Designing a minibinder for a Rhodospirillales S9 peptidase domain

The target is a peptidase S9 prolyl oligopeptidase catalytic domain-containing protein from Rhodospirillales.

Target sequence: MRPTPCDSEAVRWFTSRGYVVAIPLRRGYGATGGPWAEAFGGCARGHYGPAGLESARDILAVTRAMQARPDVAPGPALVVGQSAGGWGALALSSLNPPEVGAIVSFAAGRGGWQGGVANQVCQEDRLVAAAGDYGRSARVPTLWVYAANDSFFDHALASRMIEAYRAGGGKAEFFAAPAFGRDGHGFFYGPGGSAAWGPRVAAFLTPRG

Starting binder: RRITLAEASERLAAFFKAAGFPDATDESSWLIAAEDPDVEVDVSDETEVLEEFVEVDGVDYPVFVLMKLRRRR

Modelled complex:
Amino acid sequence: MRPTPCDSEAVRWFTSRGYVVAIPLRRGYGATGGPWAEAFGGCARGHYGPAGLESARDILAVTRAMQARPDVAPGPALVVGQSAGGWGALALSSLNPPEVGAIVSFAAGRGGWQGGVANQVCQEDRLVAAAGDYGRSARVPTLWVYAANDSFFDHALASRMIEAYRAGGGKAEFFAAPAFGRDGHGFFYGPGGSAAWGPRVAAFLTPRG
Amino acid sequence: RRITLAEASERLAAFFKAAGFPDATDESSWLIAAEDPDVEVDVSDETEVLEEFVEVDGVDYPVFVLMKLRRRR
């Protein structure tokens, strides 16, 4: 069973370390409303580059508002994303916003489960190419985390995306984590997850904070 | 506006379900801000949860803000 983001070990991992955690609903979700701005045009089109940038606009808008809060310390924010939100966080890196000091992405990607089949990704080459495009301009440190049994994005695809991102000059560390539970796609928020990924995330953040 | 963790979780899951996604956690993006500078408190396991709205360029974003519950006298 997958816990929700608000009531998860992942939230407690960050709040117990003094973070204020903000979870925005991006355009098309819930009360934010409007069209699904981060749509990628379906399996046939795979417009992942532009889709990620629409997600990044939402993330950046909320990041800026959170940094204006009197109960948030000054300085750049950490952006953490999972799955589609992780893809948006990686797209955000390509904008080099001064408001963001580091990015951690868990199970990041779009277009998984093509035809209802695990580890079949719609327009996989376009996803890899989009990661490469983001890496050409991105200069913020990023940590990419995938569990071995992720049913959406496996280690082979993750490696291809990360290599493309690095080839453009992007700063990417890869945590190719072991299998987690029945489906590693839940590694970030699932029970026992933060005990497994926490030391690696803490190591990544140490020079930054 | 303060709400409980269970309430926030239900509302977030309902928002994603209404948008046609099977699980709220598959589409989440998490913004993690710097440490709260204003309060020295005894740390507890309880988490304070606020539902806020952030307006940018005509878009009104719901944001769930979570931090350690701060003790008050």

Every structure here is modelled, and every binding verdict is a prediction from those models rather than a measurement.

1. Q: Binder Tyr61 hydrogen-bonds to target Asp58, and binder Pro62 rests against target Leu25, Ala31 and Thr32. Is Tyr61Phe/Pro62Thr favourable or unfavourable for binding? A: Unfavourable, by prediction, so the starting binder remains the working design. The variant cannot be placed reliably on the target. Losing either the tyrosine hydroxyl or proline's rigidity could be responsible.

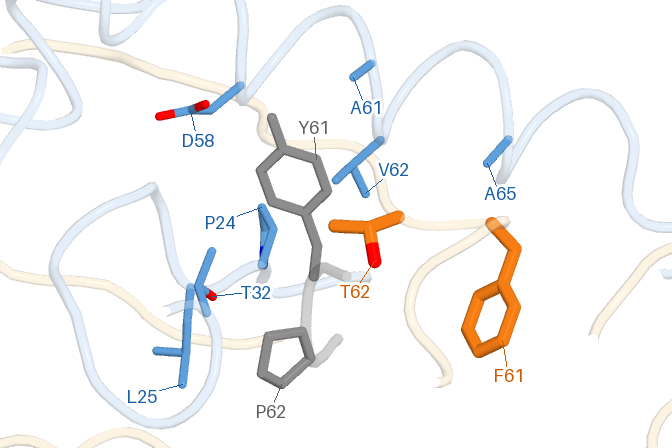
Tyr61Phe/Pro62Thr laid onto the earlier pose, with old side chains gray, new ones orange and target residues, including Leu25, Thr32 and Asp58, blue. Each close-up shows one of several predicted models, with close polar atoms joined by dashes; the text follows the consensus of the predictions, so the two can differ.

2. Q: Binder Ser9, in the helix, hydrogen-bonds to target Thr4 and Asp7, while binder Asp23 grazes target Arg2. What does Ser9Asp/Asp23Gln do to target engagement? A: Engagement is predicted to strengthen, and both substitutions are kept. Asp9 hydrogen-bonds to the backbone of target Cys6 and Asp7, while Gln23 makes no lasting contact. A carboxylate suits exposed backbone amides, though either substitution could be contributing.

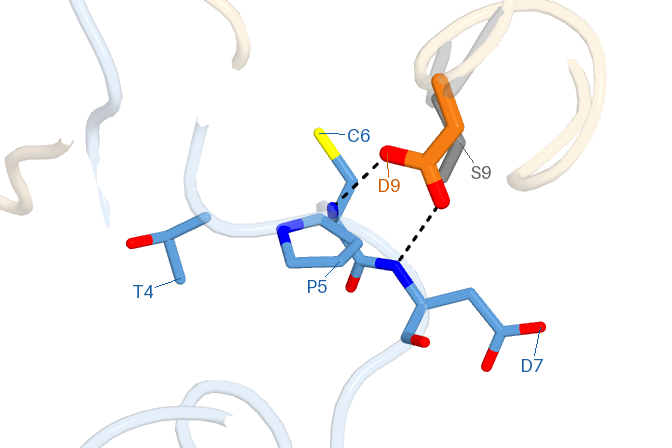
Ser9Asp beside target Thr4, Pro5, Cys6 and Asp7.

3. Q: In the working design, Trp30 on the first strand lies against target Ile23, Pro24 and Arg26. Would Trp30Arg be worth keeping? A: No, predicted binding declines. No dependable bound arrangement emerges, plausibly because a flexible, positive side chain is a poor replacement for a broad ring against partly nonpolar surroundings.

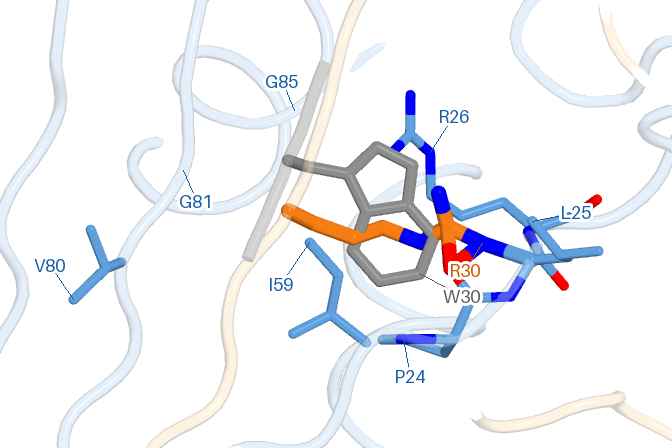
Trp30Arg with target Pro24, Arg26, Ile59 and Val80.

4. Q: Binder Leu12 touches target Pro3 and Leu25, while binder loop residue Ser28 only brushes target Arg26, Gln82 and Ala84. Does Leu12Met/Ser28Leu make the binder stick better? A: Yes, modelled binding improves, and both join the working design. Both new side chains reach target Pro5 and Ile23, and Leu28 forms a backbone hydrogen bond with target Gln82. Binder Trp30 also gains target Phe14. The pair probably covers this hydrophobic patch more fully.

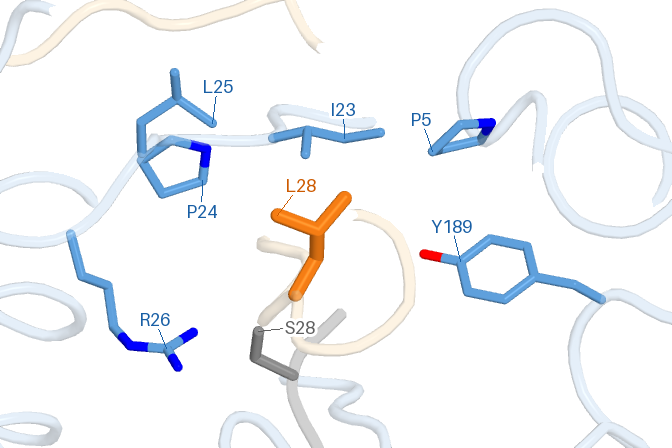
Ser28Leu near target Pro5, Ile23 and Tyr189, with the old binder laid onto the new pose.

5. Q: Binder Ala24 skims target Tyr29, and binder Val63, on the third strand, fits against target Ala22, Pro24 and Val62. Does Ala24Asp/Val63Trp reduce affinity? A: Yes, computed affinity falls, and neither is kept. Trp63 extends to target Ala65, Met66 and Arg69, Asp24 finds no regular partner, and binder Thr47 loses its hydrogen bond to target Thr15. The large ring may crowd the interface despite touching more of it, or the added charge may be costly.

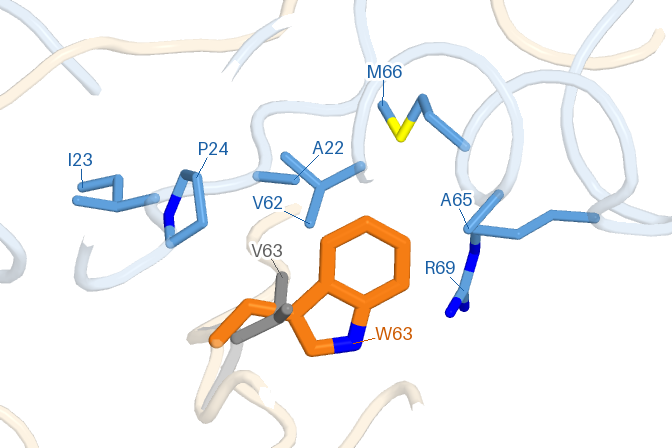
Val63Trp among target Ala22, Pro24, Val62, Met66 and Arg69.

6. Q: Binder Ile32 contacts target Phe14, Tyr19, Leu78 and Val80, and binder Glu35 contacts target Gly18 and Val20. Does the binder bind better with Ile32Ala/Glu35Val? A: No, predicted binding is about the same, so the working design stands. Both positions shed some packing but retain their backbone hydrogen bonds, to target Leu78 and Gly18 respectively. Those bonds may matter more here than the side chains.

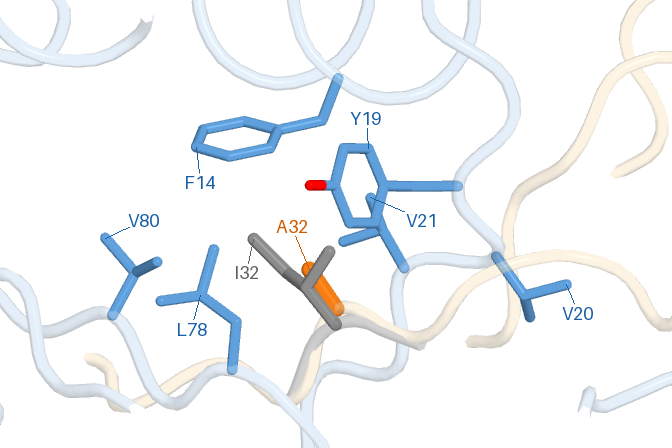
Ile32Ala facing target Phe14, Tyr19, Leu78 and Val80.

7. Q: Binder Glu27 hydrogen-bonds through its backbone to target Arg26, and binder Glu52 forms a salt bridge with target Arg69. Is Glu27Asn/Glu52Ala favourable or unfavourable? A: The prediction is unfavourable, and the pair is set aside. Asn27 only grazes target Gln82, Ser83 and Ala84, and Ala52 has no lasting partner. Giving up one or both polar links probably explains the decline.

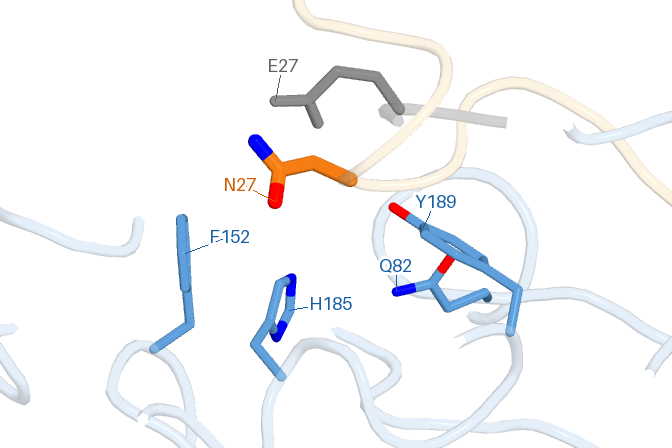
Glu27Asn near target Gln82, His185 and Tyr189, with the old binder laid onto the new pose.

8. Q: Binder Trp30 now fills a pocket including target Val11, Phe14, Val80 and Phe188, and hydrogen-bonds to target Tyr189. Binder Phe64 touches target Cys6 and pairs its backbone with target Ile23. What follows for engagement from Trp30Arg/Phe64Gly? A: Far weaker engagement is predicted, and neither is kept. The model finds no convincing placement. Arginine would bring charge into a hydrophobic pocket, while glycine removes a ring and may loosen the third strand.

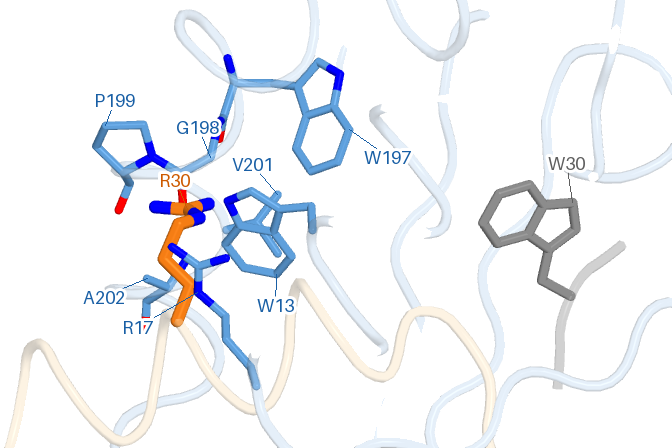
Trp30Arg laid onto the earlier pose, with target Trp13, Arg17 and Trp197 drawn.

9. Q: Binder Phe15 leans from the helix onto target Leu25 and Ala31, and binder Tyr61 bonds to target Asp58. Would Phe15Val/Tyr61Phe be worth adopting? A: No, predicted binding declines sharply, and the bound geometry is uncertain. Both variants containing Tyr61Phe fare poorly, suggesting that the hydroxyl matters, but neither isolates it. Shrinking Phe15 may also leave a gap.

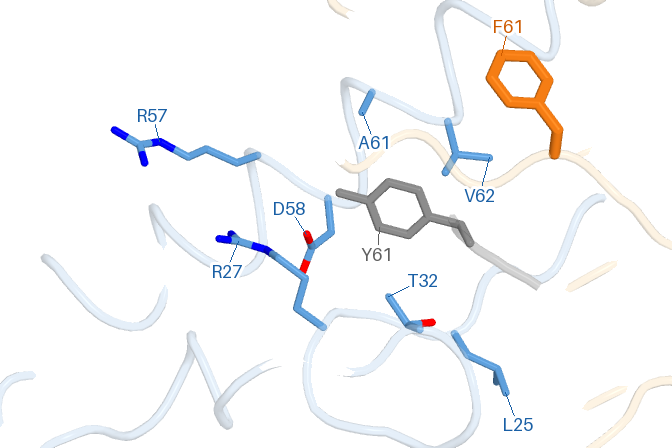
Tyr61Phe laid onto the earlier pose beside target Thr32, Asp58, Ala61 and Val62.

10. Q: Binder Glu35 and Met67 both touch target Val20, while binder Tyr61 lies across target Thr32, Asp58, Ala61 and Val62. In your view, does Glu35Gln/Tyr61Glu/Met67Phe help the binder stick? A: No, modelled binding worsens, and the working design stays. The binder docks differently: Glu61 moves to the stretch from target Gln82 to Gly85, Phe67 reaches target Met66 and Val72, and Gln35 loses contact. Repulsion between Glu61 and target Asp58 could disfavour the original arrangement.

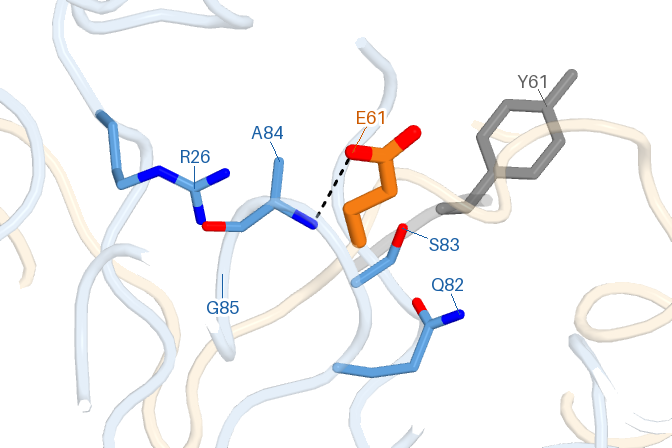
Tyr61Glu near target Arg26, Gln82 and Ala84, with the old binder laid onto the new pose.

11. Q: In the binder's loops, Phe21 nestles against target Tyr29 and Trp36, and Asp36 meets target Asp71 and Val72. Does Phe21Tyr/Asp36Ile reduce affinity? A: Yes, computed affinity drops greatly, and both are discarded. The binder sits differently, with Tyr21 at target Asp71 and Ile36 disengaged. A hydroxyl may suit the aromatic patch poorly, or isoleucine may reshape its loop, but the contacts cannot distinguish these causes.

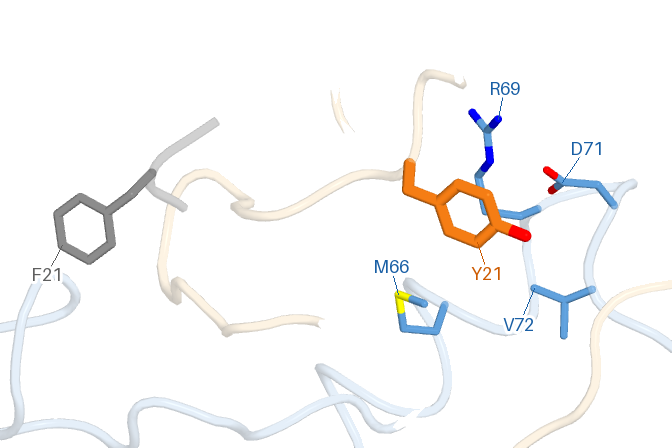
Phe21Tyr near target Met66, Arg69 and Asp71, with the old binder laid onto the new pose.

12. Q: Binder Val43 sits in a loop without consistent target contact. Does the binder bind better with Val43Pro? A: Yes, it is predicted to bind better, and Pro43 is carried forward. It only brushes target Ser16, while nearby binder residues gain packing and lose three backbone hydrogen bonds. These contacts do not clearly explain the gain, though proline may stiffen the loop.

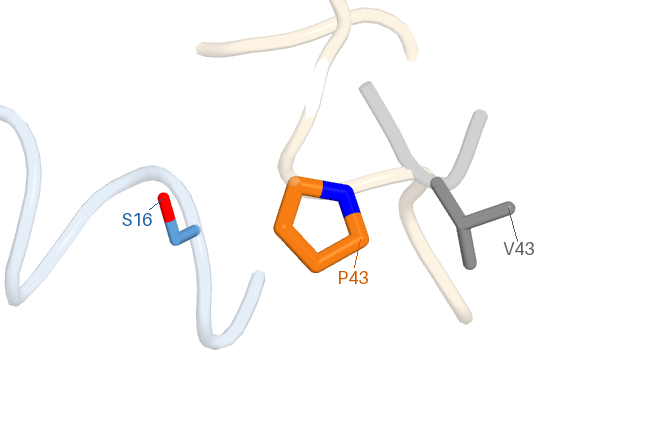
Val43Pro beside target Ser16, with the old binder laid onto the new pose.

13. Q: Binder Pro43 grazes target Ser16, binder Glu52 pairs with target Arg69, and binder Val65 touches target Met66. Is Pro43Ser/Glu52Gln/Val65Tyr favourable or unfavourable? A: Favourable in the model, and all three enter the working design. Tyr65 spans target Ala22, Met66 and Arg69, Gln52 replaces the salt bridge with a hydrogen bond, and Ser43 has no regular partner. Tyrosine's broader coverage is a plausible cause, although it is not tested alone.

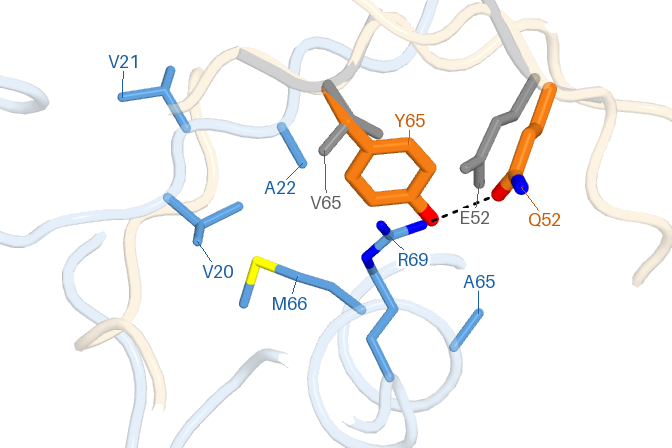
Val65Tyr and Glu52Gln with target Ala22, Met66 and Arg69.

14. Q: Binder Met12 contacts target Pro5 and Leu25, and binder Leu66 tucks among target Cys6, Val11, Val21 and Ile23. What does Met12Phe/Leu66Phe mean for engagement? A: Much weaker engagement is expected, so neither is kept. No trustworthy complex emerges. Hydrophobic character is preserved, so shape is the likelier problem: one or both sites may be too tight for a rigid ring.

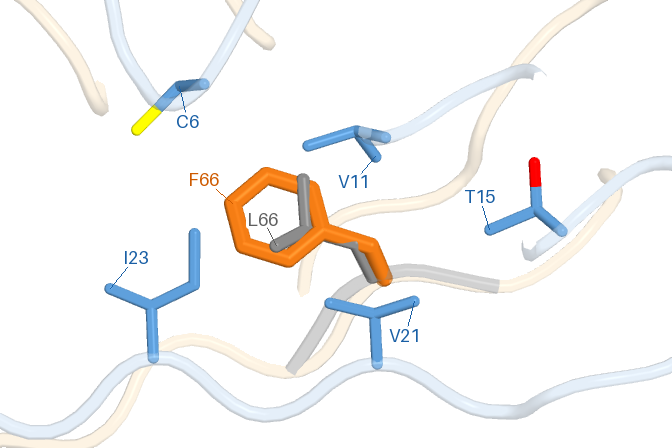
Leu66Phe among target Cys6, Val11, Val21 and Ile23.

15. Q: Binder Tyr65, on the third strand, covers target Ala22, Met66 and Arg69. Would Tyr65His be worth keeping? A: No, predicted binding falls steeply. His65 retains only target Arg69, and binder Asp26 loses its hydrogen bond to target Gln82. The smaller, more polar ring probably cannot cover the nonpolar surface of target Ala22 and Met66.

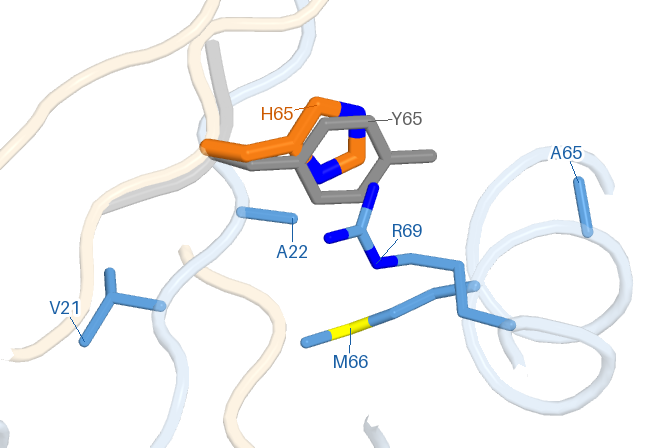
Tyr65His facing target Ala22, Met66 and Arg69.

16. Q: Binder Asp9 hydrogen-bonds to target Thr4, Cys6 and Asp7, binder Glu27 to target Arg26 and Tyr29, and binder Trp30, within its pocket, to target Tyr189. Does Asp9Asn/Glu27Leu/Trp30Arg make the binder stick better? A: No, modelled binding is far worse, and the working design is unchanged. The new contacts cannot be assigned reliably. Trp30Arg is the leading suspect because it is also unfavourable alone, though the other substitutions may add to the loss.

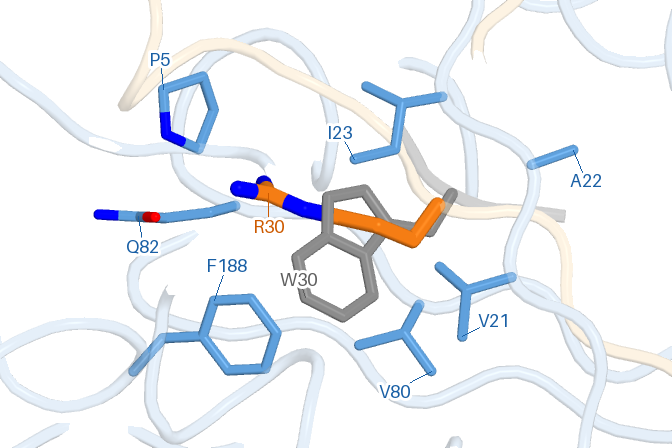
Trp30Arg with target Val21, Ile23, Val80 and Phe188.

17. Q: Binder Asp45 scarcely reaches target Ser16, and binder Val63 sits against target Ala22, Pro24 and Val62. Does Asp45Asn/Val63Tyr reduce affinity? A: Yes, predicted affinity decreases greatly, and neither is adopted. Asn45 has no lasting contact, Tyr63 loses target Ala22, and binder Thr25 and Asp26 lose contacts too. Together with variant 5, this suggests that position 63 has little room for a large ring, although both variants carry a second substitution.

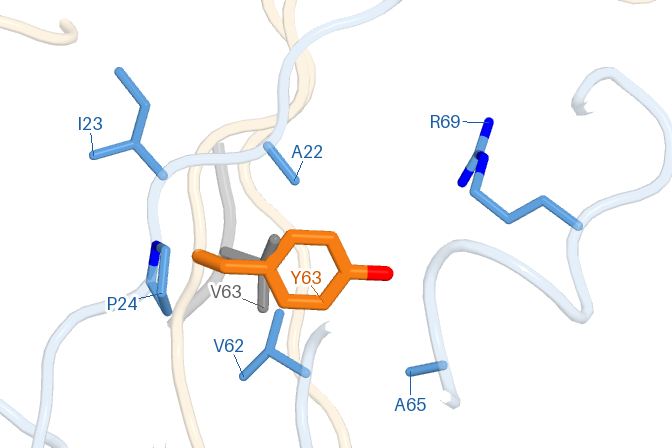
Val63Tyr beside target Ala22, Pro24 and Val62.

The best design overall is variant 13, which is predicted to bind far better than the starting binder. Relative to that start, it carries Ser9Asp/Leu12Met/Asp23Gln/Ser28Leu/Val43Ser/Glu52Gln/Val65Tyr.

Final binder: RRITLAEADERMAAFFKAAGFPQATDELSWLIAAEDPDVEVDSSDETEVLEQFVEVDGVDYPVFYLMKLRRRR

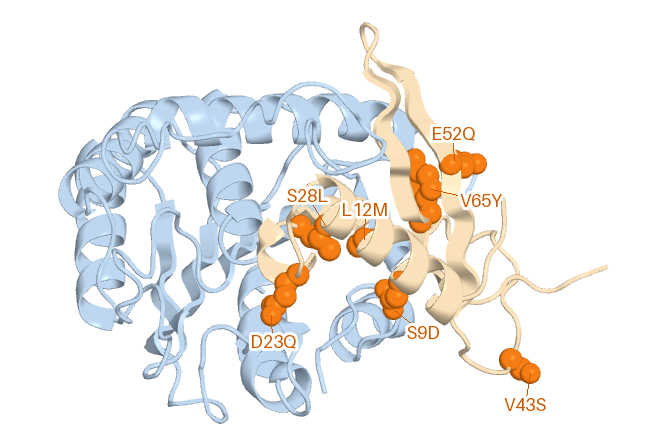
The whole final complex, with the target pale blue, the binder pale orange and side chains that differ from the start as orange spheres.

The predictions favour a binder whose first and third strands hydrogen-bond to the target's backbone and present well-fitted side chains. The clearest preferences are tryptophan at binder position 30, in the hydrophobic pocket around target Phe14, Val80 and Phe188, and tyrosine at 65, across target Ala22, Met66 and Arg69.

With less certainty, since the substitutions come in groups, they favour tyrosine at binder position 61 facing target Asp58, aspartate at 9 against the backbone of target Cys6 and Asp7, and methionine at 12 with leucine at 28 near target Pro5. They also support retaining binder Phe15, Phe21, Val63, Phe64 and Leu66, with a polar partner for target Arg69 at position 52. Binder positions 32 and 35 appear more forgiving while their backbone bonds persist.

The predictions argue against arginine at binder position 30 and histidine at 65. More tentatively, they disfavour removing the hydroxyl or adding negative charge at 61, glycine at 64, and aromatic rings at 12, 63 or 66, where fit seems to count for more than size.